Student: The target is a bacterial benzoylsuccinyl-CoA thiolase: MGGSTVANEQKTRVAAQEGWFVVDEKPRLIGLHDASSGSYFFPKDVSIVRAPGHAEAELKEVELSQTGKLWSYTTNHYQPPEPYVSPDPFVPYTVAAVELTKERMVVLGQLAAGVDPATLEVGQEMELVLGTLYEDDEHEYVVWNWRPTGAEAA

The starting binder is a nanobody: QVQLQESGGGLVQAGGSLRLSCAASGRTDILGAMGWFRQAPGKEREFVTAILWKRGYPNYADSVKGRFTISRDNAKNTAYLQMNSLKPEDTAVYYCAGSIYVFLHILELYEYWGQGTQVTVSS

Predicted structure:
């Protein structure tokens, strides 16, 4: 059996938080929808966002919009002293608050790696992508991130 | 929905050790992360360490790496912070915090907070 390339350096991507989003080329958040009121909820934990009068049996899981408008963002800057070397790709980091227009709700997420926060403009279109939270020997653990629509990964 | 209770703070000499505990109760099944933040007088609350609640992956602020260890006992719904080689600059109120998200060091995403416990390191 001849020497084809062994591609064992690619790790399987796994959701760091199962049930909250779809791990896919086009990732999607999983929320709840109440058809009677038209309200959407994310995260799915009904006890956190449950509105008065909703019956639990009326709430259905739905995939949420993959794009929204940048509502706000904050950047946490961290400048390590020498000889520090950070193994954590989250320093510095930016949190983006993105309003999903259809659902009329704001979803927080980390700004995708490679996006310069200085280029962000409130109101610009953002899209949901996957970002690496951490890895072990077998898996890459991913979470959702936000990036400007059309931006390429750095 | 999640209640957090810290214990284990106190006064210790520089170079000493303390162990903090944070017991979680209520809807602990919704937690994605649990961790510790601290606030010294006149400073903003800052990240110390956190752990992914279900998978056990920790993250540490640079100032505590190698000295502090976070662990969890999910059967007891409790996180522990072992603080070794304590320095006077570690003096602060330490807050246990919980998040439904897995973004370990992002302060704004922590929704559940304990009352805080004072740690004082004398020189």

How does it sit?

Tutor: Every structure and outcome here is computed, with no binding measured. Numbering is sequential along each chain.

In the binder's CDR3, Ile100 and Tyr101 lie against target Trp20, while the backbones of Ile100 and Val102 hydrogen-bond to target Gln17. Binder Phe103 nestles against target Gly109, Gln110, Val143 and Trp144. From CDR2, Arg55 forms a salt bridge with target Glu18, hydrogen-bonds to the target's Ala15 backbone and rests on its Tyr141.

Student: Is R55F/I106R neutral for binding?

Tutor: No, it is predicted to be very detrimental, with no reliable pose. Phenylalanine cannot keep the salt bridge to target Glu18, and binder Arg106 brings charge where isoleucine lay against target Tyr93 and Val95. Either replacement could be responsible.

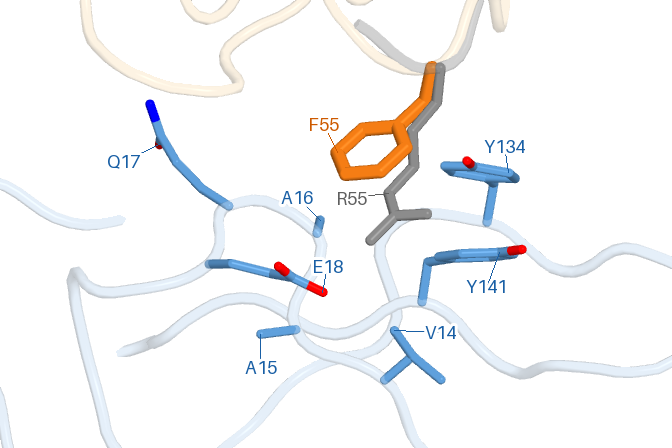
R55F overlaid on the earlier pose, with the old side chain gray, the new orange, and target residues including Ala15, Glu18 and Tyr141 blue. Each close-up shows one of several predicted models, with close polar atoms joined by dashes; the description keeps to bonds found in a majority of the models.

Student: Does binding get worse or better with Y101W/I106V?

Tutor: Worse, the model predicts, and placement is uncertain. Tryptophan may be too bulky for tyrosine's place against target Trp20 and Trp144, while valine offers target Tyr93 and Val95 less surface.

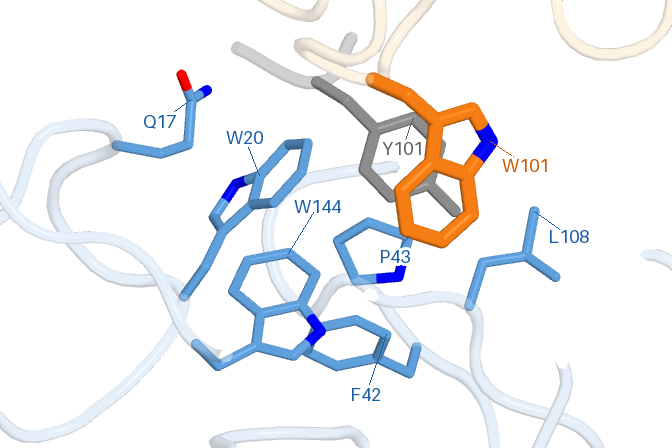
Y101W beside target Trp20 and Trp144.

Student: Evaluate the effect of I100L/F103N/Y112V on affinity.

Tutor: Predicted affinity falls sharply, without a dependable pose. Small, polar asparagine replaces the ring against target Val143 and Trp144, a plausible cost. But leucine also reshapes the side chain facing target Trp20 and Pro43, and binder Tyr112, despite lacking steady target contact, might support the loop.

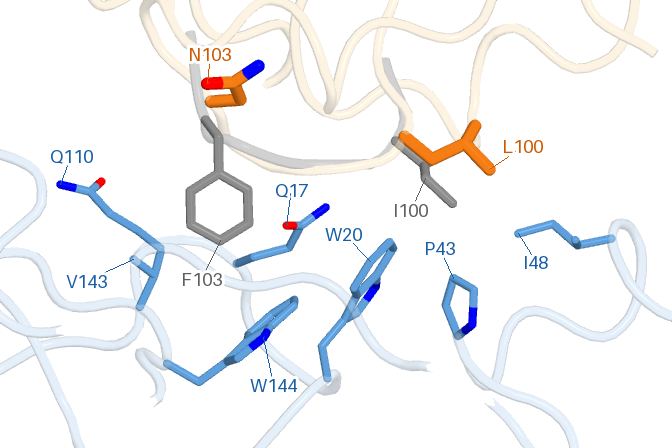
I100L/F103N near target Trp20, Pro43, Val143 and Trp144.

Student: Is R55P/V102P/H105G bad news for binding?

Tutor: Yes, modelled binding suffers and the binder shifts. Its Pro55 meets target Tyr134 instead of arginine's partners. Its Pro102, lacking an amide hydrogen, loses the backbone bond to target Gln17, and its Gly105 only grazes target Tyr93. These losses cannot be weighed separately.

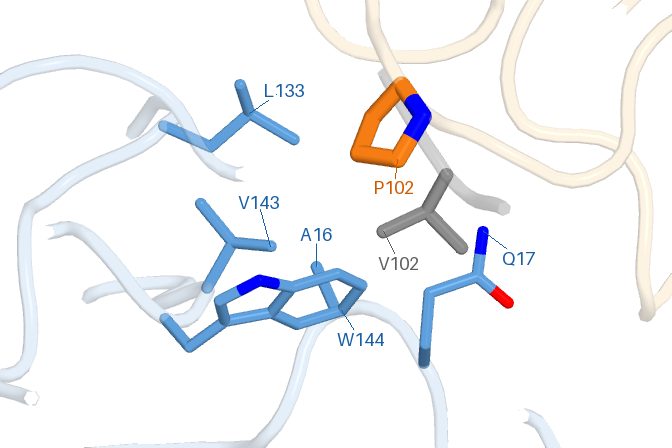
V102P near target Gln17, Leu133 and Val143.

Student: Does Y57W/I100H make the binder stick better?

Tutor: No, predicted binding is much worse, and no convincing complex emerges. Polar histidine may suit target Trp20 and Pro43 less than isoleucine does, or tryptophan may crowd target Tyr134, which binder Tyr57 touches.

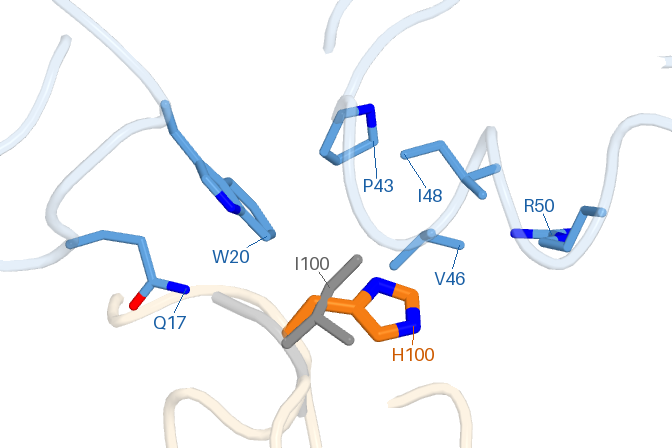
I100H near target Trp20, Pro43 and Val46.

Student: Is F103L/E108P a neutral change?

Tutor: No, it is computed to be strongly detrimental, leaving the pose unresolved. Leucine lacks the flat ring that meets target Val143 and Trp144. Binder Glu108 only brushes target Thr74, but proline there could distort CDR3.

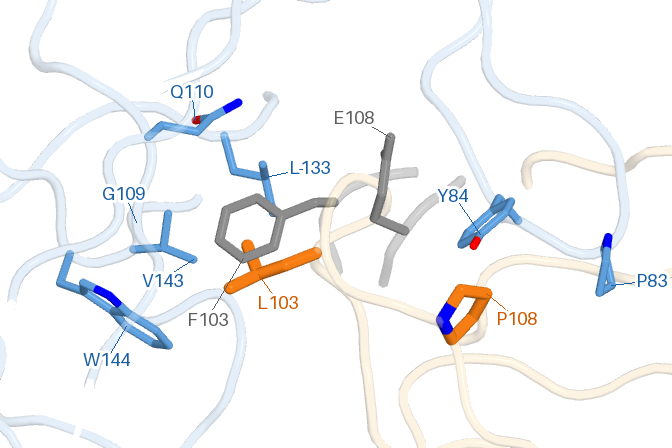
F103L/E108P with target Tyr84, Val143 and Trp144.

Student: Is binding worse or better with I106V/L107V?

Tutor: Most likely neither, by prediction, so the start remains the incumbent. Binder Val106 keeps target Tyr93 but loses Val95, and position 107 gives up only a glancing contact. This tolerance suggests that Y101W was the costlier replacement in Y101W/I106V.

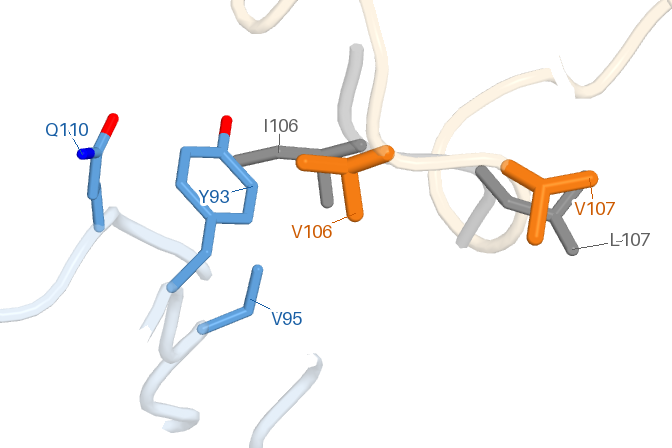
I106V/L107V beside target Tyr93 and Val95.

Student: Evaluate what H105R does to affinity.

Tutor: Predicted affinity increases, and this variant becomes the incumbent. Histidine lay against target Tyr93 with a backbone hydrogen bond; arginine also packs and hydrogen-bonds there, perhaps helped by its reach. Binder Glu108 and Leu109 gain contact with target Thr74 and Val95 respectively, while binder Val102 and Ile106 lose some packing, so the benefit may involve the loop resettling.

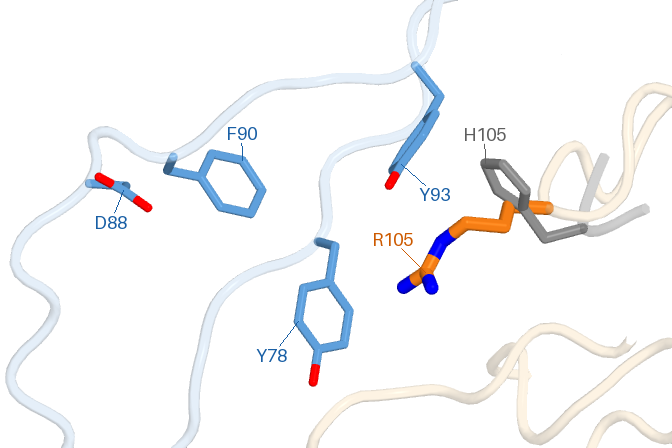
H105R near target Asp88, Phe90 and Tyr93.

Student: Is A33T/Y57H/E111Q bad news?

Tutor: No, good news: computed binding rises, and all three replacements carry forward. Binder His57 keeps a ring against target Tyr134, position 33 still has no stable target contact, and Gln111 gives up a salt bridge to target Arg50. None of that explains the gain. Contacts also change elsewhere, with binder Arg27 now bonding to the backbone of target Asp45, so the effect may be indirect.

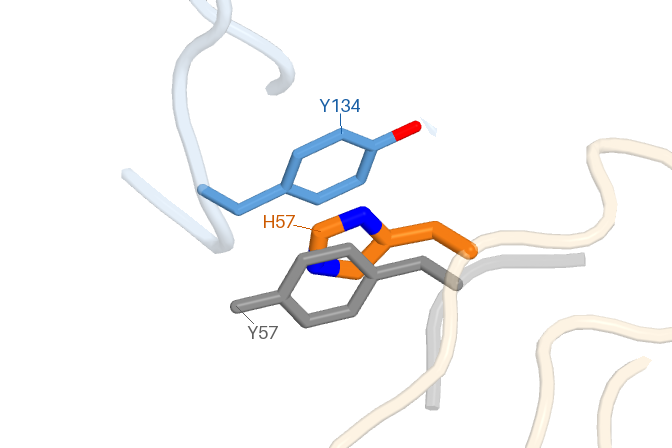
Y57H beside target Tyr134.

Student: Does L109I improve the binder's grip?

Tutor: No, predicted binding stays roughly level, so leucine stays. Isoleucine retains target Val95 but loses target Leu108, which binder Tyr101 picks up, possibly compensating.

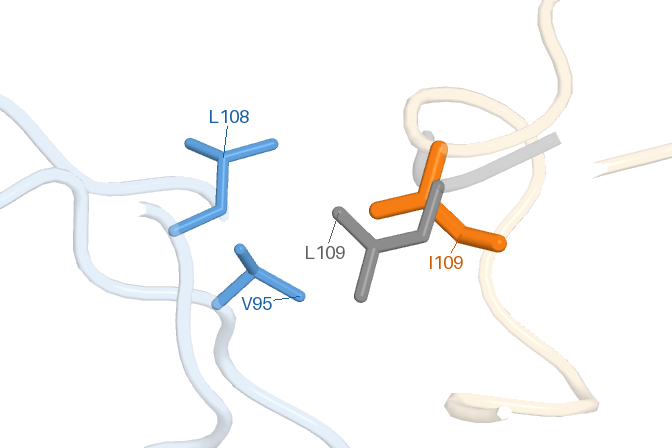
L109I beside target Val95 and Leu108.

Student: Is R55P/Y101W/E108T neutral as far as binding goes?

Tutor: No, it is predicted to be severely detrimental, with no trustworthy pose. Proline removes the charge paired with target Glu18, and tryptophan may crowd target Trp20 and Trp144. Binder Glu108 makes only light contacts, so its replacement seems a weaker suspect.

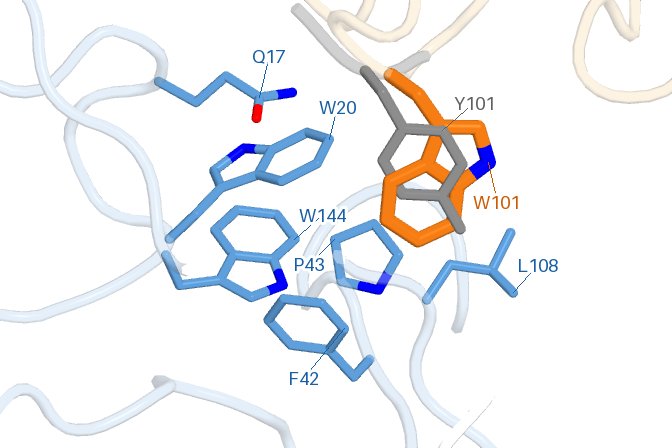
Y101W near target Trp20, Leu108 and Trp144.

Student: Does F103Y/L104W make binding worse or better?

Tutor: Better, the model predicts, making this the incumbent. Binder Tyr103 preserves phenylalanine's packing and adds hydrogen bonding to target Trp144, including its backbone, as a hydroxyl allows. Binder Trp104 spans target Leu133 and Tyr134, where leucine reached only the former. Either or both could supply the gain.

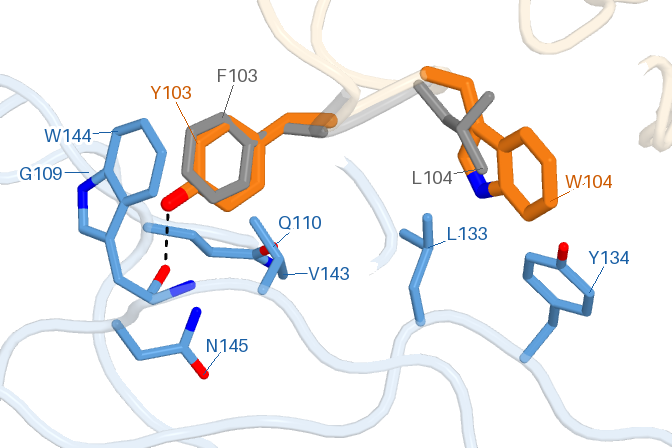
F103Y/L104W near target Leu133, Tyr134 and Trp144.

Student: How does Y103R affect affinity?

Tutor: Modelled affinity decreases. Arginine touches target Val143 and hydrogen-bonds to target Asn145, but abandons the target's Gly109, Gln110 and Trp144. Binder Val102 also loses packing, despite regaining a backbone bond to target Gln17. A ring apparently fills this site better than a flexible, charged chain.

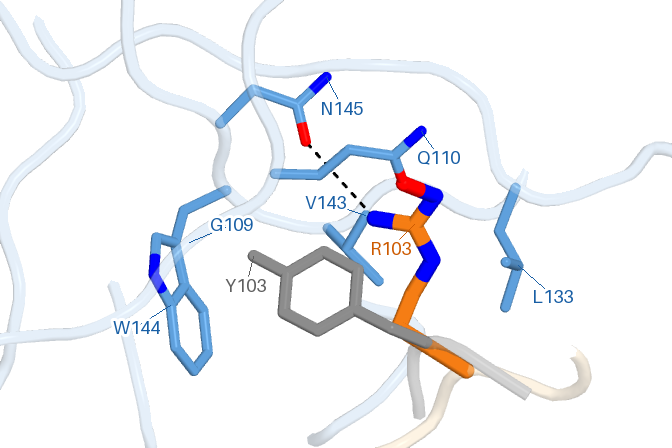
Y103R near target Val143, Trp144 and Asn145.

Student: Is I30L/R55Y/Y103R bad news for binding?

Tutor: Yes, predicted binding suffers greatly, and the binder finds no clear placement. Y103R is already unfavorable alone. Removing the charge facing target Glu18, or reshaping binder Ile30 against target Asp45 and Val46, may compound it.

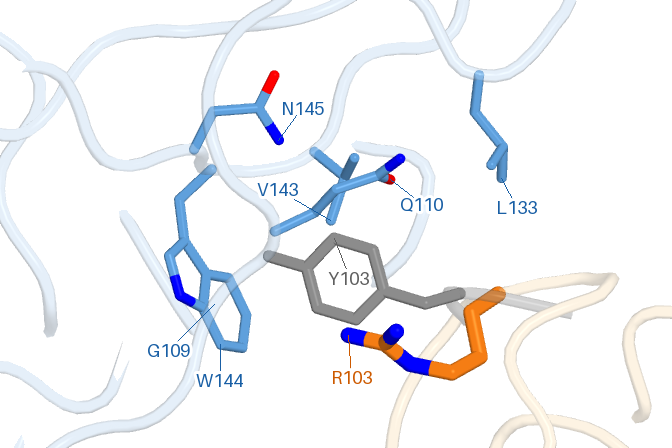
Y103R overlaid on the earlier pose, near target Gln110, Val143 and Trp144.

Student: Does R55Y alone make the binder stick better?

Tutor: No, expected binding worsens and the pose moves. Tyrosine keeps the bond to target Ala15 and the contact with target Tyr141, but cannot form a salt bridge. Binder Lys54 pairs with target Glu18 instead, apparently without making up the loss.

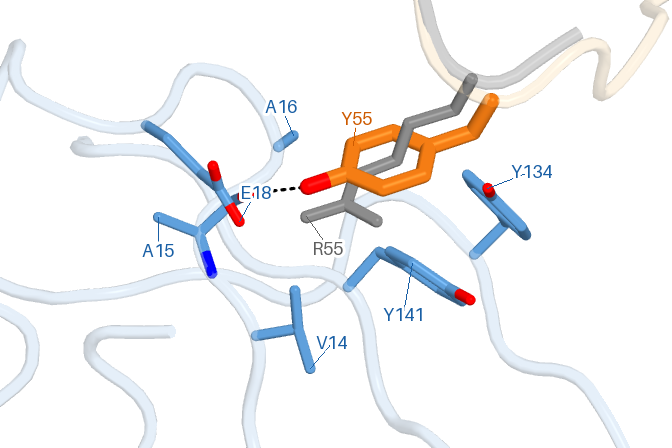
R55Y near target Ala15, Glu18 and Tyr141.

Student: Which design is best overall?

Tutor: The one carrying A33T/Y57H/F103Y/L104W/H105R/E111Q, with a confident modelled interface and far better predicted binding than the start: QVQLQESGGGLVQAGGSLRLSCAASGRTDILGTMGWFRQAPGKEREFVTAILWKRGHPNYADSVKGRFTISRDNAKNTAYLQMNSLKPEDTAVYYCAGSIYVYWRILELYQYWGQGTQVTVSS

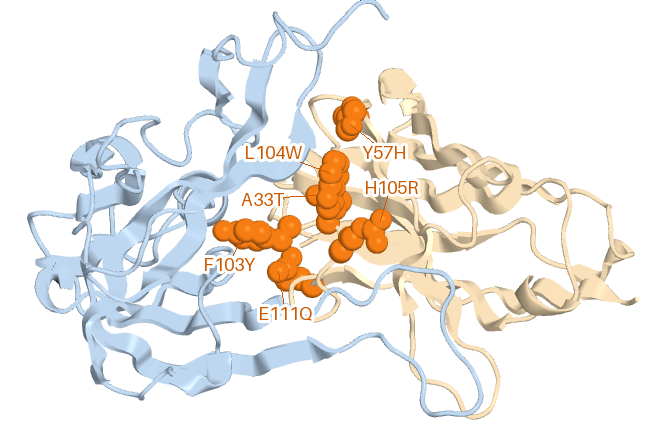
The final complex, with the target pale blue, the binder pale orange and side chains differing from the start as orange spheres.

Student: What does this target want from a binder?

Tutor: The predictions favor a largely hydrophobic CDR3 supported by polar anchors. Binder Ile100 and Tyr101 cover target Trp20, and Val102 meets target Leu133 and Val143. Position 103 prefers an aromatic ring against target Trp144, best as tyrosine alongside binder Trp104. In CDR2, Arg55 supplies the charge for target Glu18. Arginine also beats histidine at binder position 105, although its contact is not evident in the final complex.

Binder positions 106 and 109 tolerate similar aliphatic side chains. The predictions disfavor replacing Arg55 or removing the ring at 103. Changes at 100, tryptophan at 101 and prolines in CDR3 also look risky, though that evidence comes only from combined replacements.